User: This site mixes greasy and aromatic side chains with lysines and arginines, so a binder has to cover nonpolar surface amid positive charge. The target is the Myb-like domain of Xenopus tropicalis Myb/SANT-like DNA-binding domain-containing protein 4.

Target: LKRKRKSNFSVQETQTLLKEIKKRRDIIFSKQLNTTINEMKRKAWEEIAECVNALGEGEQRTGTEVKRRYLDWR

Starting 90-residue minibinder: HLSPAERERLKRQIVAGLREVREIFARYMPGSGYAPLVELIAEFMRDVGDAGVVRNLLKIFERAIANRPEGHREYRRVARRIYAAVRRLQ

Here is the predicted structure of the unmutated complex.
Amino acid sequence: LKRKRKSNFSVQETQTLLKEIKKRRDIIFSKQLNTTINEMKRKAWEEIAECVNALGEGEQRTGTEVKRRYLDWR
Amino acid sequence: HLSPAERERLKRQIVAGLREVREIFARYMPGSGYAPLVELIAEFMRDVGDAGVVRNLLKIFERAIANRPEGHREYRRVARRIYAAVRRLQ
């Protein structure tokens, strides 16, 4: 049986996730509703995923998967 | 409902509580990476202010320290105060 906890982020992956979100907070938490901001958000999440994946600690994840993980914590 | 001053006070209360949690992990789980992680979350709360993220990460911290009875007990006292402040902000 697969459990959600088996695919959870490690401590180091979580640290990288939060550090990289904080660096890009002006884009990620922007309340502006336009195509340019939405595309910047998408690219920001892709960049965050690249940083997390570079740790080599677990399964590789897309920007969408990393965003979803953060939103699940909310 | 809450004034800006009260919201700021609650944020500072949460950050202070998270820093107490950091010290608990430094004492009971040195070298595990949890103390630095808690400090990042305190900074995240201070700078981003996302109380919901704090609430969910507190569940992760409890699981991490659950097998250390004294640390778990200290953790729960501090976490209770943090949860109360988070609930008021939400």

Model: None of these binders has been made or assayed; structures and binding effects alike are predictions. I label target residues as such, and all others are the binder's.

User: V48 rests on target F29, and R63 has no steady contact. Could you check whether V48T with R63A makes a stronger partner?

Model: No, a predicted equivalent, so the start remains the running best. T48 still meets target F29, probably because threonine resembles valine in shape. A63 makes no contact.

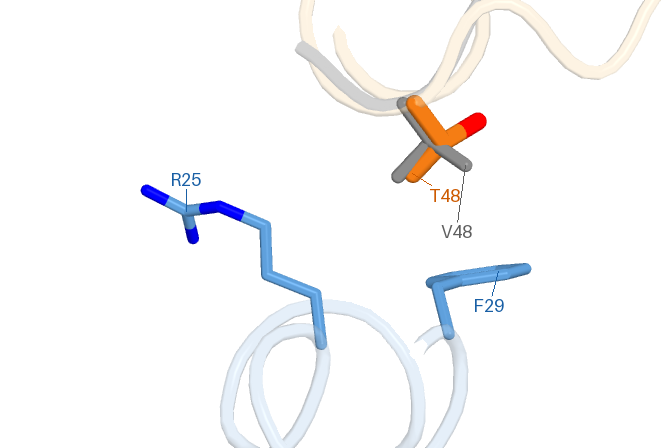
V48T by target R25 and F29, with the old side chain gray, the new orange and target residues blue. Dashes in these pictures mark polar contacts in a single prediction; the discussion ignores those that don't recur across predictions.

User: G33 grazes target V11 and Q15, while N56 lies against target W73 and hydrogen-bonds to its backbone. Would G33E with N56H be worth keeping?

Model: Yes, predicted binding improves greatly, making this the running best. E33 reaches target V11 and hydrogen-bonds to target Q12, while H56 packs and hydrogen-bonds with target W73. Either the added reach or the pairing of rings could explain it.

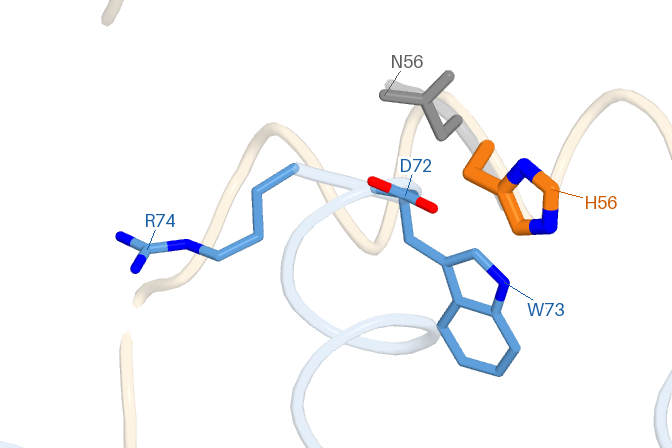
N56H by target D72, W73 and R74.

User: Neither R27 nor M29 steadily touches the target. What are R27K and M29L likely to do to binding?

Model: Likely nothing, so neither is kept. Both substitutions are conservative and stay off the interface.

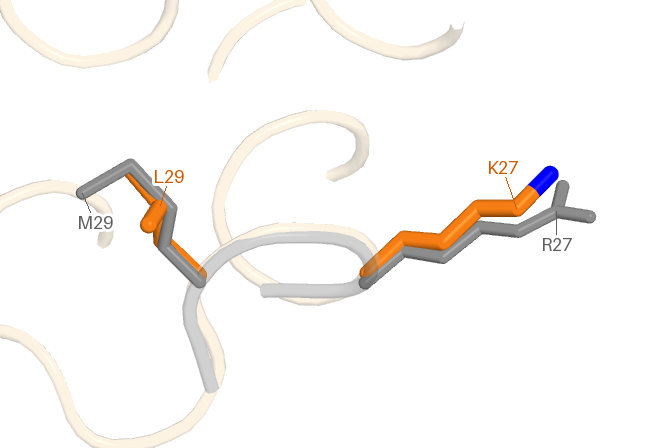
R27K and M29L, with no target residue nearby.

User: D50 hydrogen-bonds to target Y70 and forms a salt bridge with target R74; G52 brushes target W73 and R74. Predict the consequence of D50F with G52W for engagement.

Model: Probably much weaker engagement. F50 meets target L18, Y70 and R74, and W52 meets target W73, but the binder shifts and D47 loses its salt bridge to target K22. Added bulk seems a poor exchange for those polar bonds.

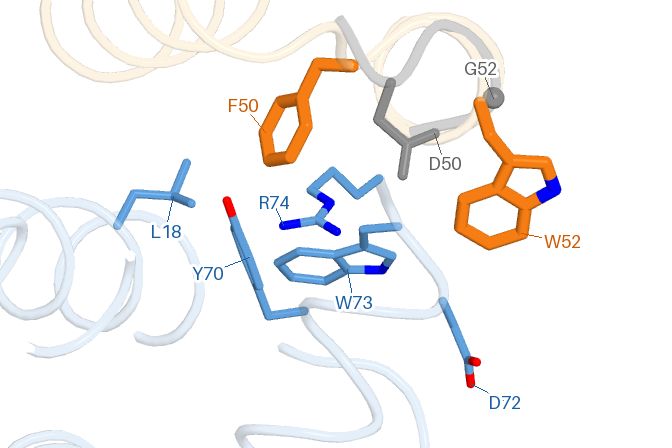
D50F and G52W by target L18, Y70, D72, W73 and R74, with the old binder laid onto the new pose.

User: R55 skims target R74, and L57 skims target T14, L18 and W73. Does R55D with L57Y give a stronger partner?

Model: No, a far weaker one is predicted. Y57 contacts target W73 and hydrogen-bonds to target T14, but D55 has no partner, Y34 loses target V11 and L37 loses target Q15. The larger ring may lever the neighboring helix away.

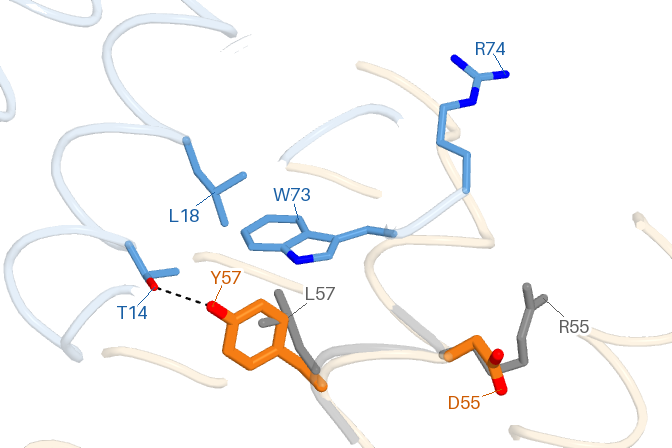
L57Y and R55D by target T14, L18, W73 and R74.

User: E33 contacts target V11 and Q12, and F44 nestles among target L18, I21 and Y70. Is E33Q with F44D worth adopting?

Model: No, predicted binding declines sharply, and the mutant cannot be placed reliably. Putting a charge into a greasy patch is the likeliest cause, though the pair doesn't isolate it.

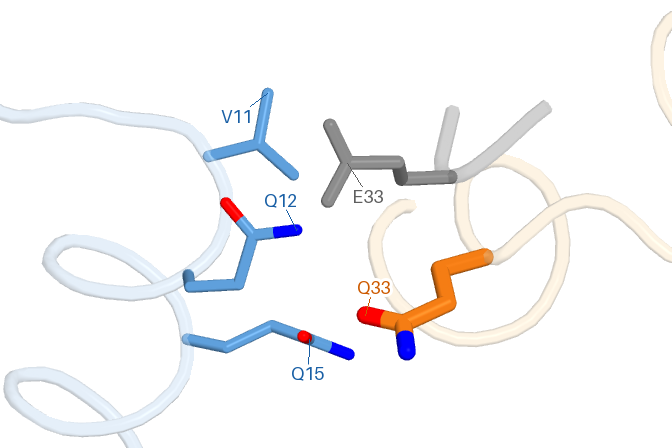
E33Q by target V11, Q12 and Q15.

User: L40 lies along target Q15 and K19, and V48 along target K22 and F29. What are L40Y and V48A likely to do?

Model: Likely diminish binding severely, with no dependable arrangement emerging. Tyrosine may crowd one spot while alanine underfills the other.

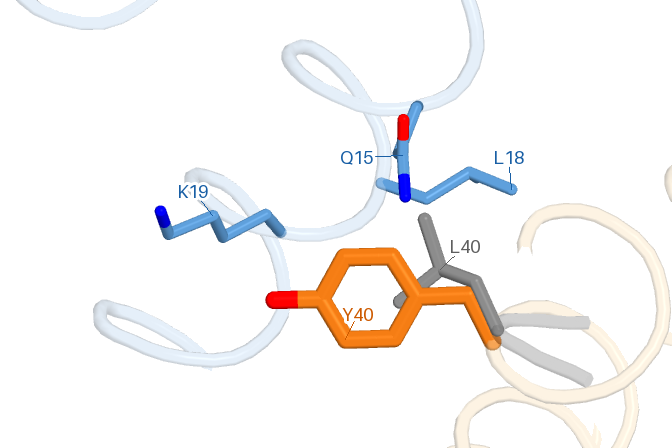
L40Y by target Q15, L18 and K19.

User: R55 is just within reach of target R74, and L57 of target T14, L18 and W73. Predict the effect of R55K with L57V.

Model: Probably weaker engagement. Neither new side chain holds a contact, suggesting that even light touches here contribute.

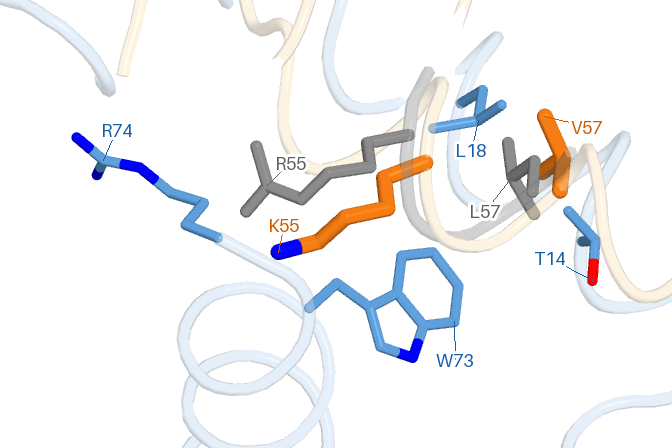
L57V and R55K by target T14, L18, W73 and R74.

User: F44 covers target L18, I21 and Y70; V48 covers target K22 and F29. Does F44I with V48D make a stronger partner?

Model: No, a much weaker one in the model. I44 retains only target L18. D48 stays on target F29 and gains a salt bridge to target R25, which apparently cannot repay the lost nonpolar packing.

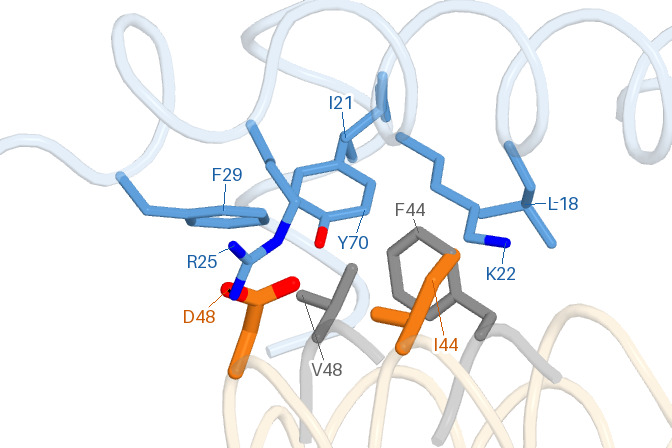
F44I and V48D by target L18, I21, K22, R25, F29 and Y70.

User: E33 meets target V11 and Q12, while D50 bonds with target Y70 and R74. Would E33Y with D50Y be worth keeping?

Model: No, computed binding falls steeply, leaving no trustworthy placement. Both mutants lacking D50 fare badly, hinting that its carboxylate matters, although each carries another substitution.

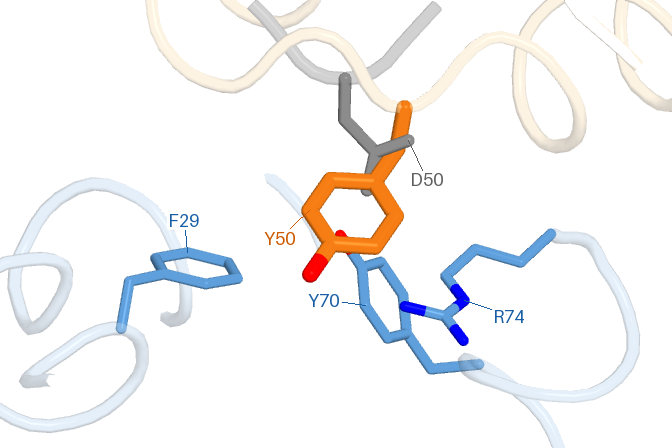
D50Y by target F29, Y70 and R74.

User: D47 forms a salt bridge with target K22, and G52 grazes target W73 and R74. What should D47N with G52S do to binding?

Model: Likely diminish it. N47 touches target K22 without the charge pairing, and S52 presses on target R74. Lost attraction or new crowding could be responsible.

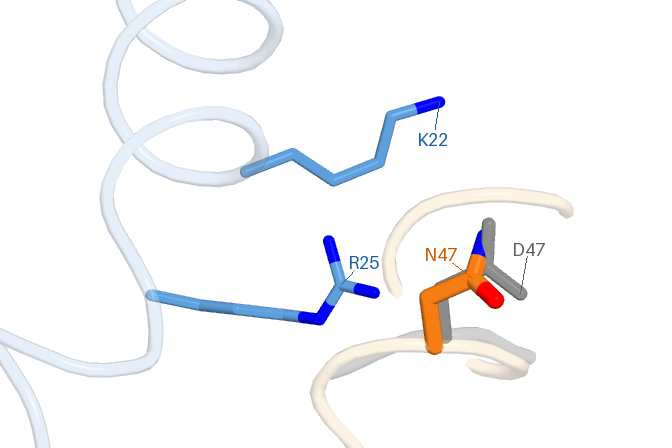
D47N by target K22 and R25.

User: I41 sits against target L18, and I60 has no steady contact. Predict the consequence of I41L with I60E.

Model: Probably much stronger engagement, so both join the running best. L41 only brushes target L18, and E60 target N8, but V48 now reaches target R25, V53 target W73 and L57 target T14. The helices may settle better, or the acid may suit this basic target; the local contacts explain little.

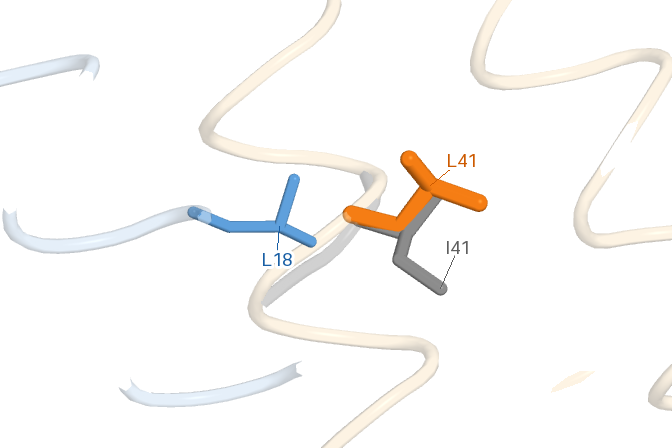
I41L by target L18.

User: E23 is off the interface, and E33 now rests only on target V11. Does E23D with E33G give a stronger partner?

Model: No, an equivalent one is expected, and the running best stands. D23 makes no contact, G33 grazes target V11, and L57 gains target W73. Glutamate at 33 seems dispensable here.

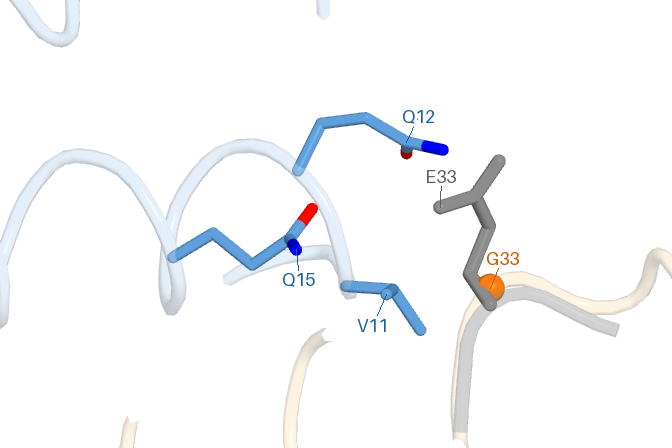
E33G by target V11, Q12 and Q15.

User: G52 skims target W73 and R74, while H56 packs and hydrogen-bonds with target W73. Is G52D with H56V worth adopting?

Model: No, predicted binding drops sharply. D52 meets target R74, and V56 touches target W73 without a hydrogen bond. Losing histidine may hurt, but every mutant replacing G52 also suffers, so the cause is unresolved.

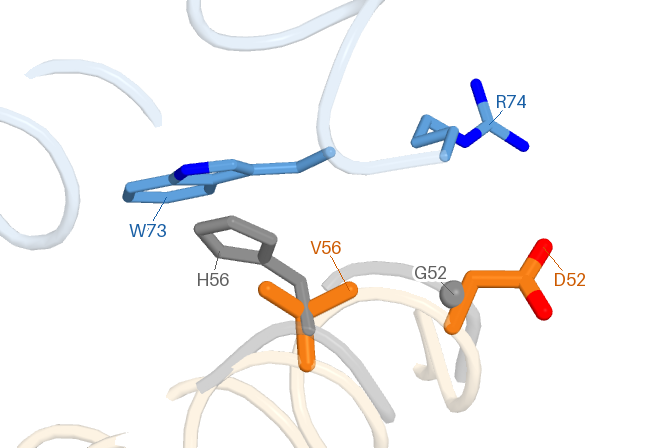
G52D and H56V by target W73 and R74.

User: E33 touches target V11, and L40 spans target Q15, L18 and K19. What are E33G and L40A likely to do?

Model: Likely enhance binding, and both enter the running best. G33 brushes target V11 and Q12, A40 keeps only target K19, and L57 gains target W73. Since E33G looks neutral alongside E23D, alanine is the likelier contributor, perhaps by easing crowding.

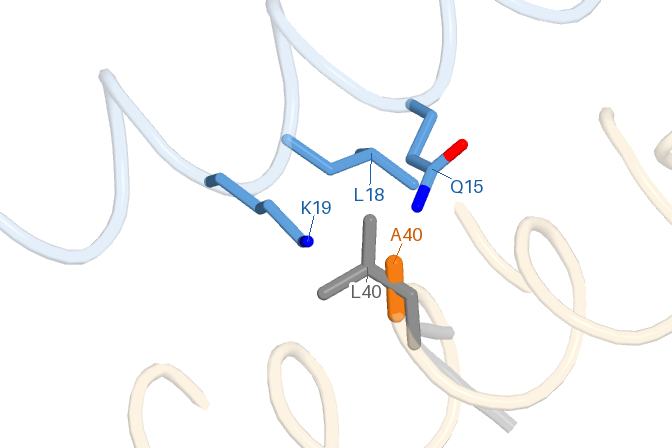
L40A by target Q15, L18 and K19.

User: P36 grazes target Q15, and L57 lies on target T14 and W73. Predict the effect of P36N with L57H.

Model: Probably no change in engagement, so neither is kept. Both replacements preserve those contacts, which may be enough, although H56 loses its hydrogen bond to target W73.

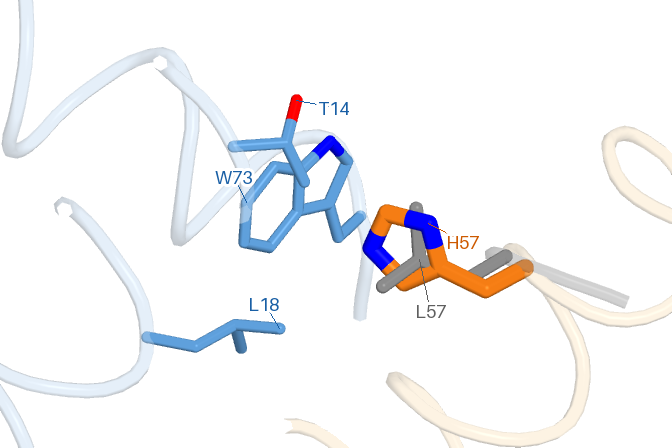
L57H by target T14, L18 and W73.

User: M45 and F61 lack steady target contacts. Does M45F with F61L make a stronger partner?

Model: No, a predicted equivalent, leaving the running best unchanged. Neither new residue reaches the target. D47's salt bridge to target K22 disappears, so that bond alone may not be decisive.

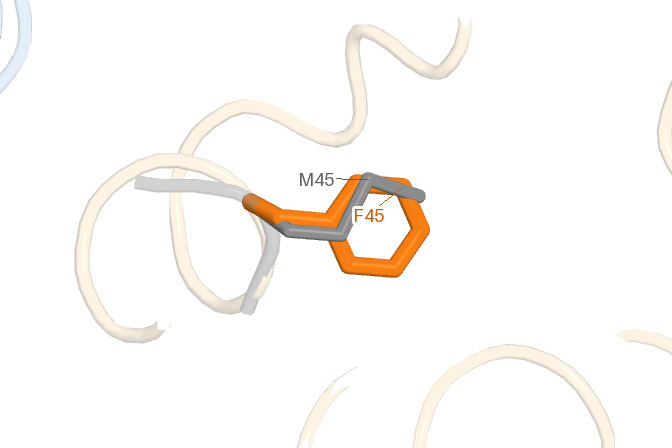
M45F, with no target residue nearby.

User: F44 contacts target L18, I21 and Y70; V48 contacts target K22, R25 and F29. Would F44N with V48D be worth keeping?

Model: No, modelled binding declines. N44 retains only target L18, hydrogen-bonding to its backbone, and D48 only target F29. E43 also loses its salt bridge to target K22. Small polar groups seem to cover this patch poorly.

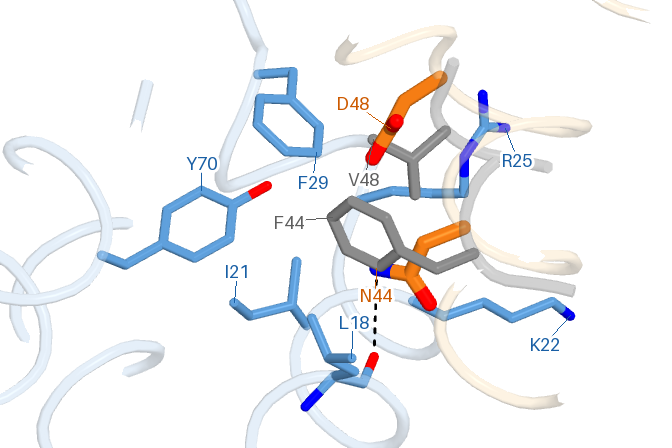
F44N and V48D by target L18, I21, K22, R25, F29 and Y70.

User: A40 touches target K19, while D47 pairs with target K22 and makes a backbone hydrogen bond to target R25. What are A40W and D47K likely to do?

Model: Likely diminish binding. W40 spreads over target Q15, K19 and K22, but K47 brings positive charge against target K22 and R25, and E43 loses its salt bridge. Repulsion, bulk or both may outweigh the added contact.

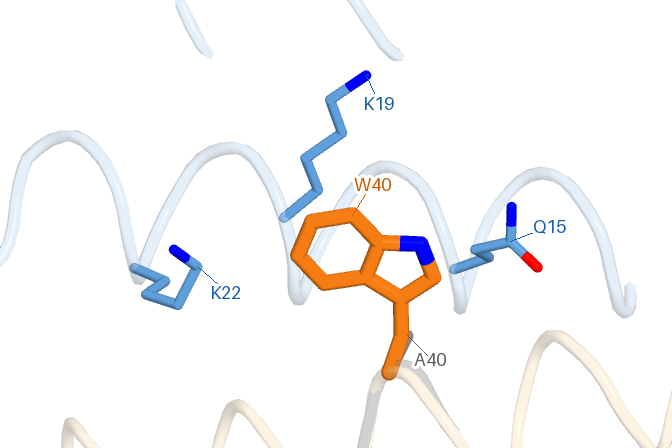
A40W by target Q15, K19 and K22.

User: Which design is best overall, and what does this target want?

Model: The best carries L40A, I41L, N56H and I60E, with position 33 back to glycine. Its interface is confidently modelled, and it is predicted to bind far better than the start.

Sequence: HLSPAERERLKRQIVAGLREVREIFARYMPGSGYAPLVEALAEFMRDVGDAGVVRHLLKEFERAIANRPEGHREYRRVARRIYAAVRRLQ

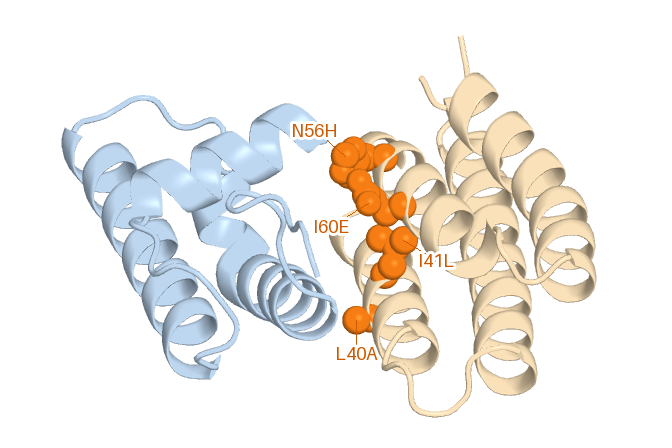
The final complex, with the target pale blue, the binder pale orange and side chains differing from the start as orange spheres.

The predictions favor a nonpolar center: aromatic F44 against target L18, I21 and Y70, L41 beside it, and valine or similarly shaped threonine at 48 against target F29. Y34 and L37 cover target V11, V53 meets target Y70, and H56 and L57 meet target W73. Around these they favor acids, with E43 and D47 facing target K22 and D50 linking target Y70 and R74, and small residues at 40 and 52.

They disfavor aspartate or asparagine at 44, aspartate at 48, lysine at 47, and large aromatics at 40, 50 and 52. Because the substitutions come in pairs, these preferences for individual positions remain inferences.